Student: The target is a nonstructural protein from Microvirus sp., or possibly one domain of it: MKKLYAIIDTASTLIIGGVHVFAHDAAAIRFFGDLVGDPQTMMGRHPNDHNLLALASLDEETGELLTDGCPSVVVTGAALKASQQQAQEQAERSNG

The starting nanobody, numbered sequentially along its chain, is: EVQLVESGGGLVQAGGSLRLSCVASGIILGDGFHAWYRQPPGNERDWVATIVGDHKNYADSVKGRFTVSRDNAKNTLYLQMNSLEPEDTATYYCWDYNGDIWGQGTLVTVSS

Structure prediction before any mutation:
């Protein structure tokens, strides 16, 4: 069983960058977190405008897509950026 | 030095409950990105739960039974495990994303 994910631009309500397939939420969150932490990406420059959605599950044996009716927010870009900023601030203080 | 120390594991009957603790030192948990993983005997480490700020996500096998939480006053991450089953037997680890730091683990054994 795999899951399908997308990144949504919350200002436009459009999905950007296509659909991503991961084994579970943790893999998708790590992937999205790495994008949020990269200033070369839209997610890194505008974390408050992007969220990670779970779209569906894929049964790899039958090819069936299974959904609970609507996409759900797995984590927000704002939450991941806040986590990364907190870690950076802690590292800077321990430099003293 | 950053350290994560798990505790609260032990032997419990099927259907029982345990709360695991992960005490952090050298970092403040805050609204950070942390997770619980588990390693069943003879198997690979599996994801259990993730917390990022107020967002909580769970593996399908534990949804509705396990709850991840954090007490910032004690700088401690928790995993509340209810309705335990023998397949939950594993060493449980906490993890910090930003430092890529793992605890040493706490063993949970669920007997039928």
């Amino acid at each position: 069983m795999k899951k399908l994910y997308a990144i949504i631009d919350t200002a436009s309500t459009l999905i950007i960058g296509g659909v991503h397939v991961f084994a579970h939420d943790a893999a998708a969150i790590r992937f999205f977190g790495d994008l949020v932490g990269d200033p070369q990406t839209m997610m890194g420059r505008h974390p408050n405008d992007h969220n990670l959605l779970a779209l569906a599950s894929l049964d790899e044996e039958t090819g069936e897509l299974l959904t609970d009716g609507c996409p759900s927010v797995v984590v927000t870009g704002a939450a991941l950026k806040a986590s990364q900023q907190q870690a950076q601030e802690q590292a800077e203080r321990s430099n003293g | 030095e950053v350290q994560l120390v798990e505790s609260g594991g032990g032997l419990v009957q099927a259907g029982g409950s345990l709360r695991l603790s992960c005490v952090a030192s050298g970092i403040i948990l805050g609204d950070g990105f942390h997770a619980w993983y588990r390693q069943p005997p003879g198997n690979e480490r599996d994801w259990v739960a993730t917390i990022v700020g107020d967002h909580k996500n769970y593996a399908d096998s534990v949804k509705g039974r396990f709850t991840v939480s954090r007490d910032n006053a004690k700088n401690t991450l928790y995993l509340q495990m209810n309705s335990l089953e023998p397949e939950d037997t594993a060493t449980y680890y906490c993890w910090d994303y930003n430092g890529d730091i793992w605890g040493q683990g706490t063993l949970v054994t669920v007997s039928s």

All structures and binding effects here are computed predictions, not laboratory measurements.

My first claim is that the I28E+G30H variant and the starting design bind about equally. True or false?

Tutor: False; the variant is predicted to bind better. In the binder's CDR1 loop, Glu28 keeps the backbone hydrogen bonds that Ile28 makes to target Gln86 and Gln90, packs against Gln90 and adds a salt bridge to Arg93. His30 packs and hydrogen-bonds against target Gln86, which glycine only grazes. Polar side chains seem to suit this helix face, even though binder Leu29, Asp31 and Phe33 lose backbone hydrogen bonds. Both edits are kept.

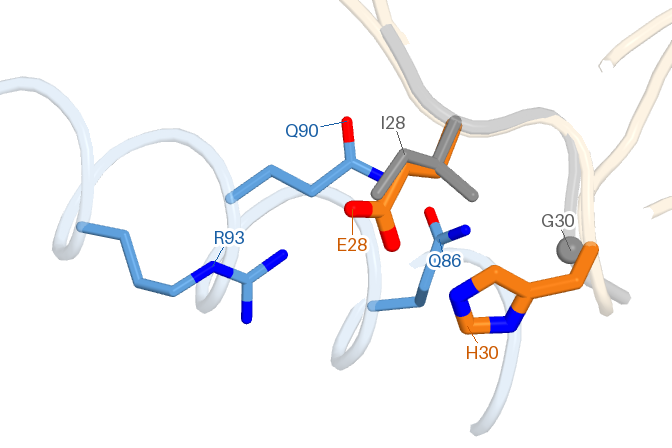
I28E+G30H beside target Gln86, Gln90 and Arg93, with old side chains gray, new ones orange and target residues blue. These views use one predicted model apiece and draw its polar contacts as dashes; some don't hold up in repeat predictions, and the text doesn't count them.

Student: Hypothetically, would G53V+N57S make the best design so far worse at binding or better?

Tutor: Neither, by prediction, so it is not adopted. In CDR2, Val53 reaches target Ala79, where glycine has no steady contact. Ser57 hydrogen-bonds to target Asp25 but gives up asparagine's packing on Ile29 and its bond to the Val74 backbone. Gains and losses may cancel.

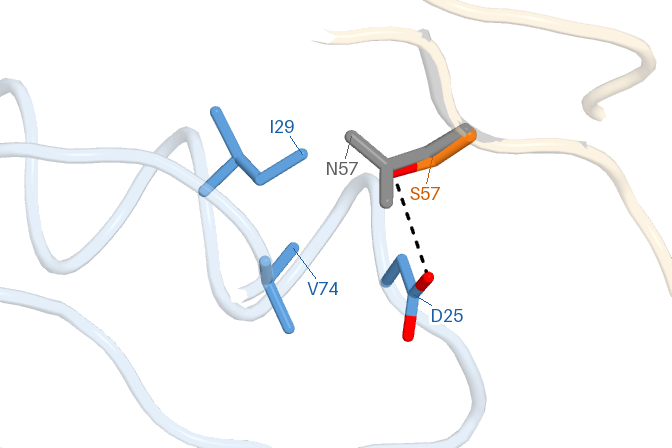
N57S with target Asp25, Ile29 and Val74.

Student: Does G26L+G32Y weaken or strengthen the binder's grip?

Tutor: It weakens the predicted grip greatly, leaving no reliable binding pose. The CDR1 glycines at 26 and 32 only brush target Gln90 and Ser83, respectively. Glycine allows tight spaces and unusual backbone bends, so bulk might crowd the interface or distort the loop.

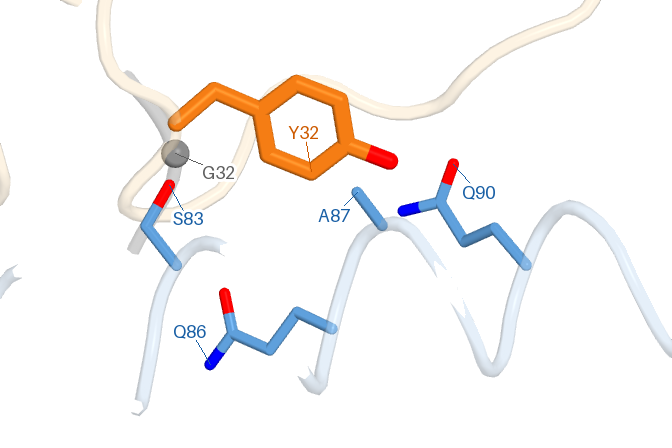
G32Y near target Ser83, Gln86, Ala87 and Gln90.

Student: Is H55Q+N57S+G99F a gain-of-affinity combination?

Tutor: No, predicted affinity is about unchanged. In CDR2, Gln55 keeps histidine's packing on target Val75 and adds packing and hydrogen bonds at Thr76. In CDR3, Phe99 reaches target Ala87. But Ser57 again loses target Ile29 and Val74, which may offset those additions. Nothing is carried forward.

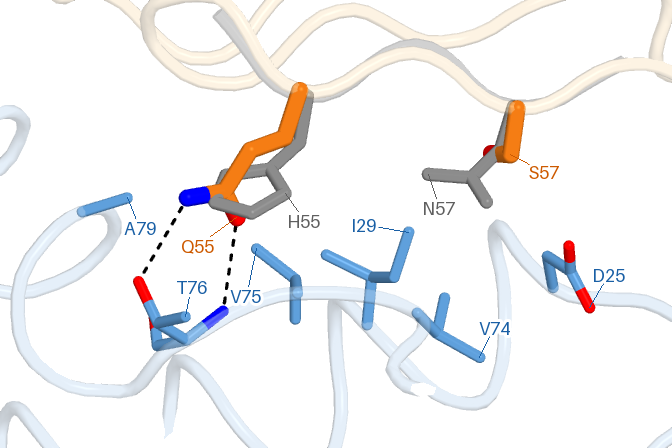
H55Q+N57S with target Asp25, Ile29, Val74, Val75 and Thr76.

Student: I claim that F33V+N98Y binds about as well as the best design so far. True or false?

Tutor: False; it is predicted to bind far worse, with no dependable pose. Binder Phe33, in CDR1, normally covers the hydrophobic target residues Ile29 and Leu80, and valine may be too short for that. In CDR3, Asn98 bonds to the target's Ser83 backbone and rests on Ala87, where tyrosine may be too large. Either edit could be responsible.

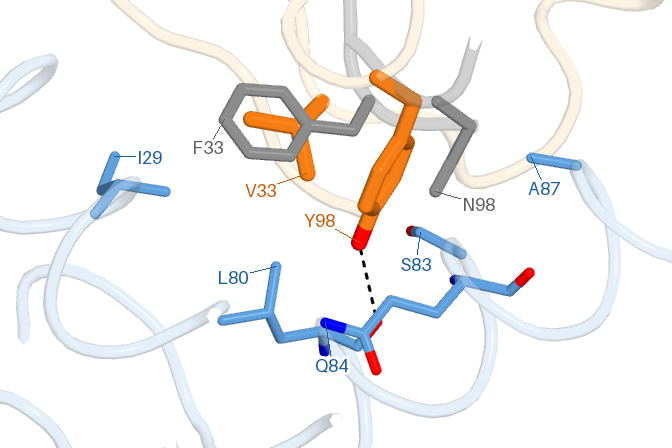
F33V+N98Y with target Ile29, Leu80, Ser83 and Ala87.

Student: Would G26Y+N57D make binding worse or better?

Tutor: Far worse in the prediction, and no convincing pose emerges. Aspartate lacks the amide NH₂ with which binder Asn57 probably bonds to the target's Val74 backbone, and it brings negative charge near target Asp25. Replacing binder Gly26 with something bulky is also a suspect again.

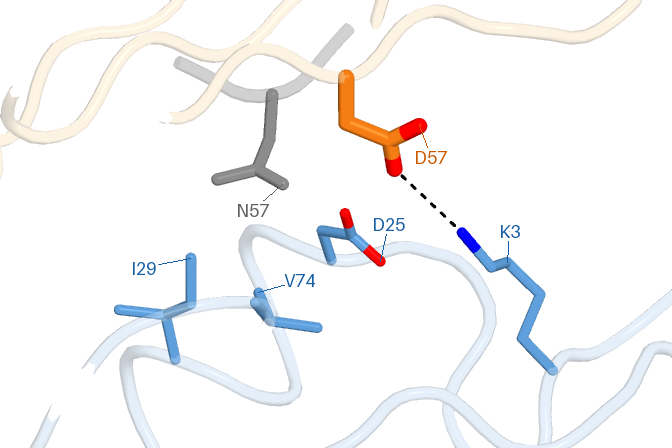
N57D with target Lys3, Asp25, Ile29 and Val74.

Student: Does L29K+G32Y+N98S loosen or tighten the grip?

Tutor: The modelled grip loosens drastically, with no trustworthy pose. Binder Leu29 hardly meets target Gln86, so any role it has may lie in shaping CDR1. Serine shortens the side chain that binder Asn98 sets against target Ser83 and Ala87. G32Y recurs from an earlier collapse, which casts suspicion on it without isolating it.

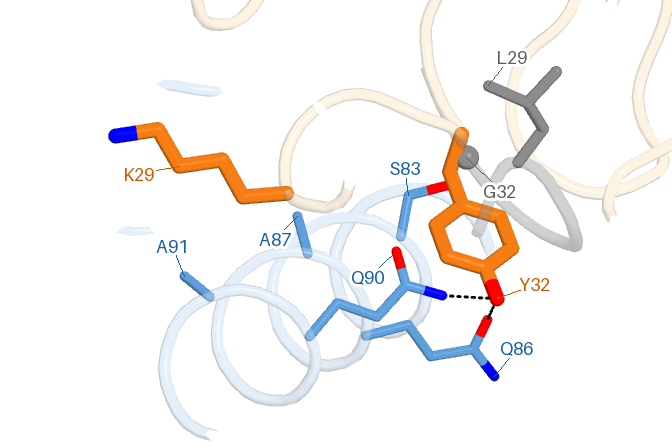
L29K+G32Y near target Ser83, Gln86, Ala87 and Gln90.

Student: Does H55Q+K56L+G99F bring a gain in affinity?

Tutor: Yes, predicted affinity improves. Binder Gln55 again adds hydrogen bonds to the side chain and backbone of target Thr76, a good match for a flexible amide. Phe99 packs against target Ala87, and binder Asn98 gains a bond to Ser83. Position 56 has no steady contact as lysine or leucine. The earlier variant with Gln55 and Phe99 only ties, so keeping Asn57, adding Leu56 or both probably make the difference. All three edits join the best design so far.

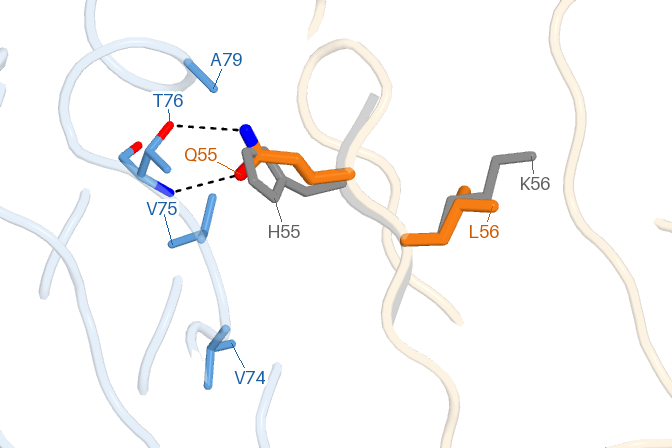
H55Q+K56L beside target Val74, Val75, Thr76 and Ala79.

Student: True or false: I27T+T50N leaves binding about the same?

Tutor: False; predicted binding is worse. In CDR1, Thr27 gains a hydrogen bond to target Gln90, which isoleucine only skims. In CDR2, however, Asn50 loses threonine's packing on target Ile29, and binder His30 stops packing on Gln86. An added hydrogen bond apparently does not repay the lost packing.

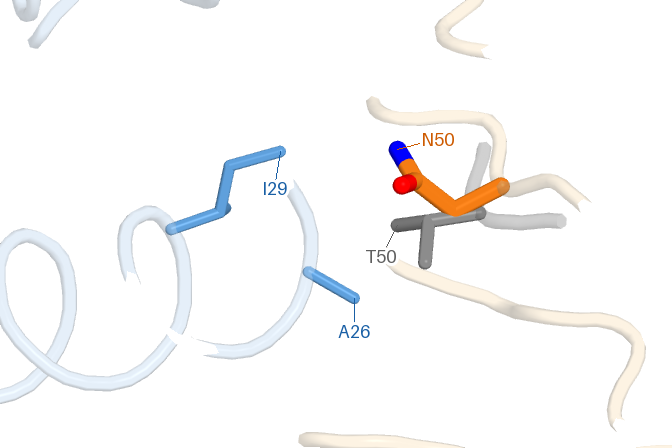
T50N with target Ala26 and Ile29.

Student: Hypothetically, would L29F+F99M make the binder worse or better?

Tutor: Far worse, as computed. Flexible Met99 loses the contact that phenylalanine's ring makes with target Ala87. Neighbouring Asn98 loses its hold on the target's Ser83 backbone and Gln84, although binder Phe33 gains packing on Arg30. Binder position 29 remains marginal to target Gln86, so any harm from its new ring is probably indirect.

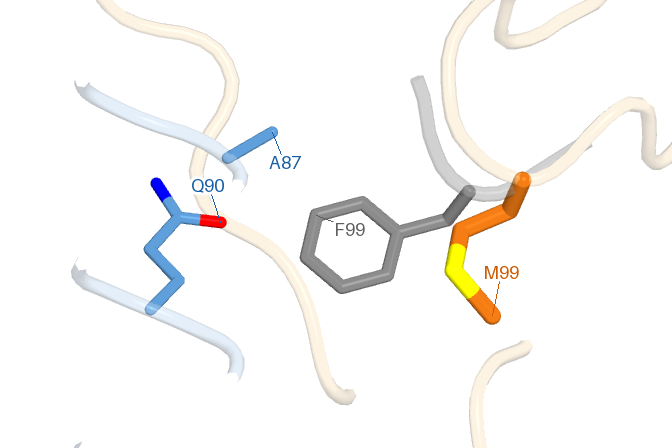
F99M with target Ala87 and Gln90.

Student: Is the grip weakened or strengthened by Q55E+N98A?

Tutor: Neither; the predicted grip is essentially unchanged, and the best design so far stays. Binder Glu55 preserves the hydrogen bonds to target Thr76 and trades packing on Val75 for Ala79. Ala98 gives up the bonds to target Ser83 and most of asparagine's packing, while binder Phe99 slips off Ala87. Those contacts may be dispensable, or Glu55 may compensate.

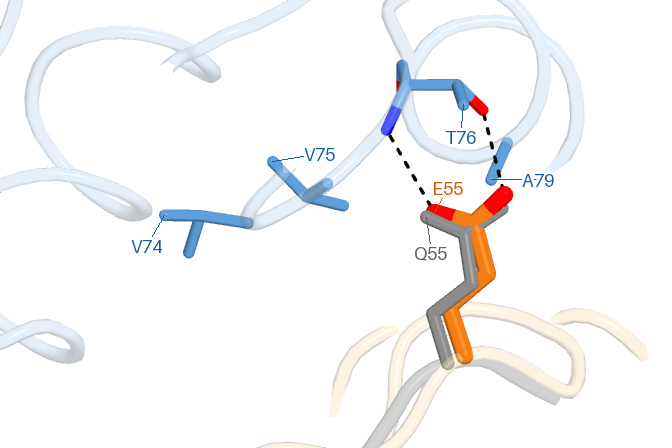
Q55E with target Val74, Val75, Thr76 and Ala79.

Student: Is H30N+V52L a gain-of-affinity pair?

Tutor: No, it sharply reduces predicted affinity. Binder Asn30 loses histidine's packing and hydrogen bonds at target Gln86, and Glu28 stops packing on Gln90. In CDR2, Leu52 touches the same target residues as valine: Val75, Ala79 and Leu80. The weakened CDR1 contacts offer an explanation, though leucine may also fit less well.

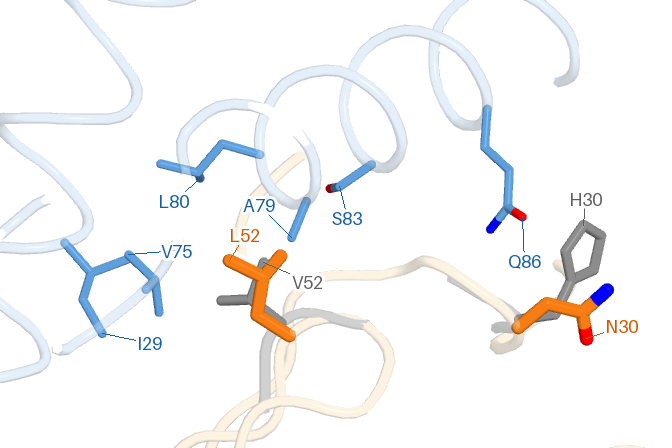
H30N+V52L with target Val75, Ala79, Leu80 and Gln86.

Student: My claim is that E28L+F33M binds about as well as the best design so far. True or false?

Tutor: False; the variant is expected to bind worse. Uncharged Leu28 cannot form the salt bridge to target Arg93, and it retains only the backbone bond to Gln90. Met33 still covers target Ile29 and Leu80, while binder Tyr97 loses a bond to the Asp34 backbone. The missing charge pair is a plausible cause, but it is not isolated.

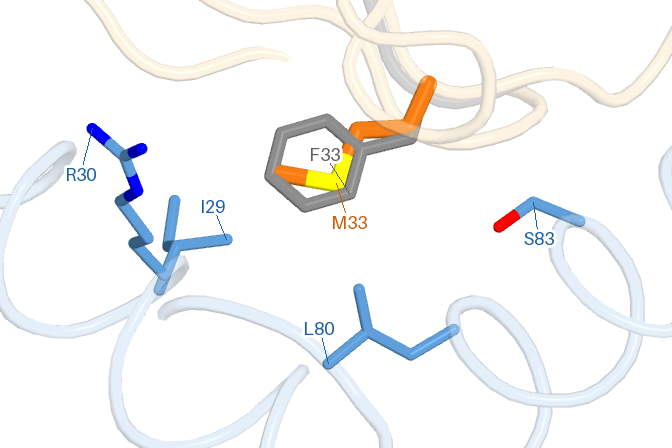
F33M with target Ile29, Arg30, Leu80 and Ser83.

Student: Would binding get worse or better with L29F+V52I?

Tutor: Far worse, according to the prediction. Binder Phe29 only grazes target Gln86, as leucine does, and Ile52 keeps valine's partners, Val75, Ala79 and Leu80. Yet binder Glu28 and His30 lose packing on target Gln90 and Gln86. The edited residues' own contacts do not explain the drop; Phe29 may disturb its loop, or position 52 may have little room beyond valine.

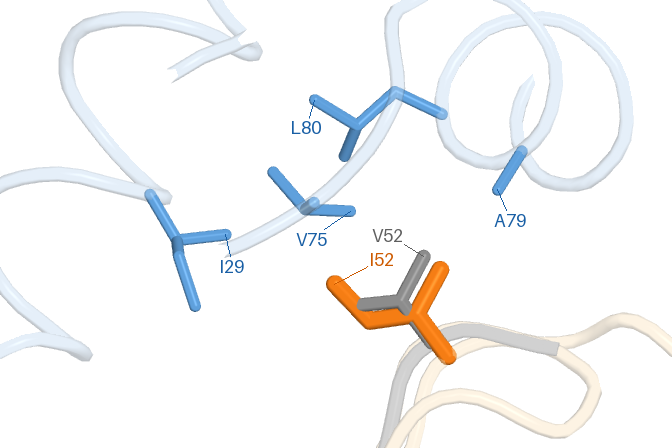
V52I with target Ile29, Val75, Ala79 and Leu80.

Student: Does I27L+N57L weaken or strengthen the hold on the target?

Tutor: It greatly weakens the predicted hold. Binder Leu27, like isoleucine, scarcely reaches target Gln90. Leu57 packs against target Asp25, Ile29 and Val74, but its side chain cannot hydrogen-bond to the Val74 backbone. Binder Gln55 also loses its packing and side-chain bond at target Thr76. This strand seems to need polar partners as well as close packing.

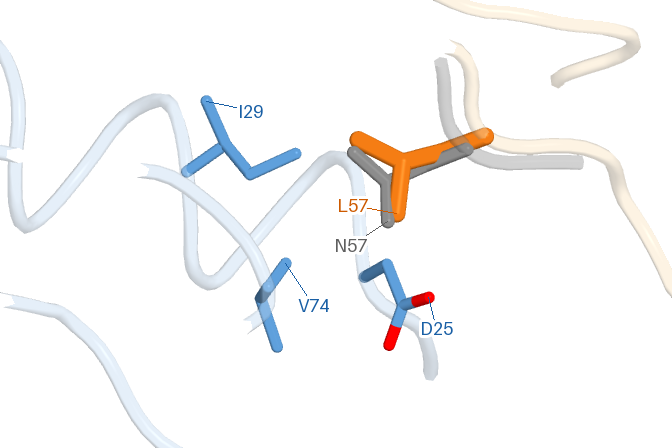
N57L with target Asp25, Ile29 and Val74.

Student: Does H34L+G53V raise affinity?

Tutor: Yes, predicted affinity improves. Binder Val53 lays a small hydrophobic side chain against target Ala79, where glycine offers none. Position 34, in CDR1, has no steady target contact before or after, so leucine may act through the binder's own packing. Binder Asp31 and Phe99 gain packing on target Gln86 and Gln90, respectively. G53V only ties when paired with N57S, so it cannot take sole credit. Both edits are kept.

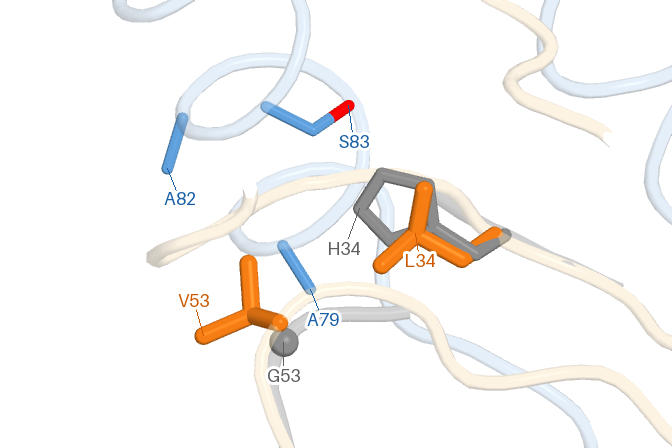
H34L+G53V near target Ala79, Ala82 and Ser83.

Student: True or false: E28T+Q55S and the best design so far bind about equally?

Tutor: False; the variant is predicted to bind worse. Binder Thr28 loses the salt bridge to target Arg93 and only brushes Gln86 and Gln90, while His30 loses packing and a bond at Gln86. Ser55 bonds to the target's Val74 backbone but abandons Val75 and Thr76. Both replacements seem too short to reach the original partners.

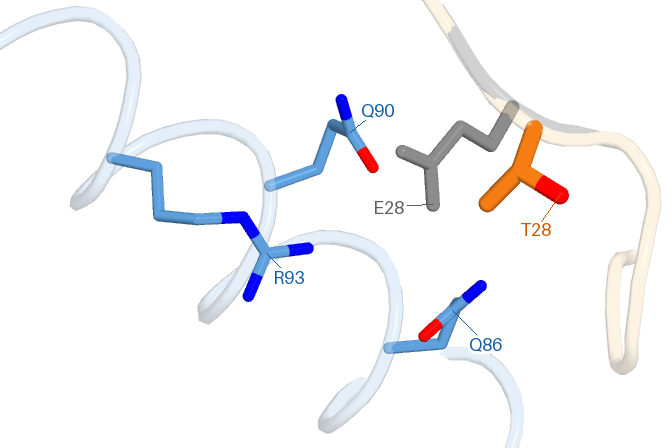
E28T with target Gln86, Gln90 and Arg93.

Student: Which design is best overall?

Tutor: The one carrying I28E+G30H+H34L+G53V+H55Q+K56L+G99F. It is predicted to bind far better than the start, with a confidently modelled interface. Its sequence is: EVQLVESGGGLVQAGGSLRLSCVASGIELHDGFLAWYRQPPGNERDWVATIVVDQLNYADSVKGRFTVSRDNAKNTLYLQMNSLEPEDTATYYCWDYNFDIWGQGTLVTVSS

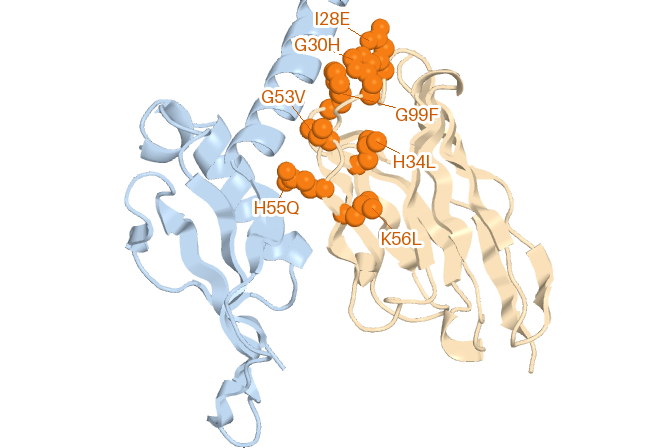
The whole final complex, with the target pale blue, the binder pale orange and side chains that differ from the start as orange spheres.

Student: What does this target want from a binder?

Tutor: The predictions favor hydrophobic packing flanked by polar side chains with enough reach, though edits made together leave individual roles uncertain. Binder Phe33 covers target Ile29 and Leu80, while compact valines at 52 and 53 meet the patch formed by Val75, Ala79 and Leu80. Framework Trp47 rests against target His24, Asp25 and Ala26 in both the starting and final designs.

Along the target's polar helix face, the predictions favor glutamate at binder position 28 for Arg93, histidine at 30 for Gln86, and phenylalanine at 99 for Ala87 and Gln90. At the target's strand, they favor glutamine or possibly glutamate at 55 for Thr76, and asparagine at 57 for the Val74 backbone. Binder Tyr97, never varied, meets target Arg30 and Asp34, while Asn98's bonds to Ser83 look more negotiable. The leucines at 34 and 56 accompany gains without steady target contact.

The predictions argue against bulk at binder Gly26 and Gly32, replacing Leu29 with phenylalanine or lysine, enlarging Val52, removing the charge at 28, and putting aspartate or leucine at 57.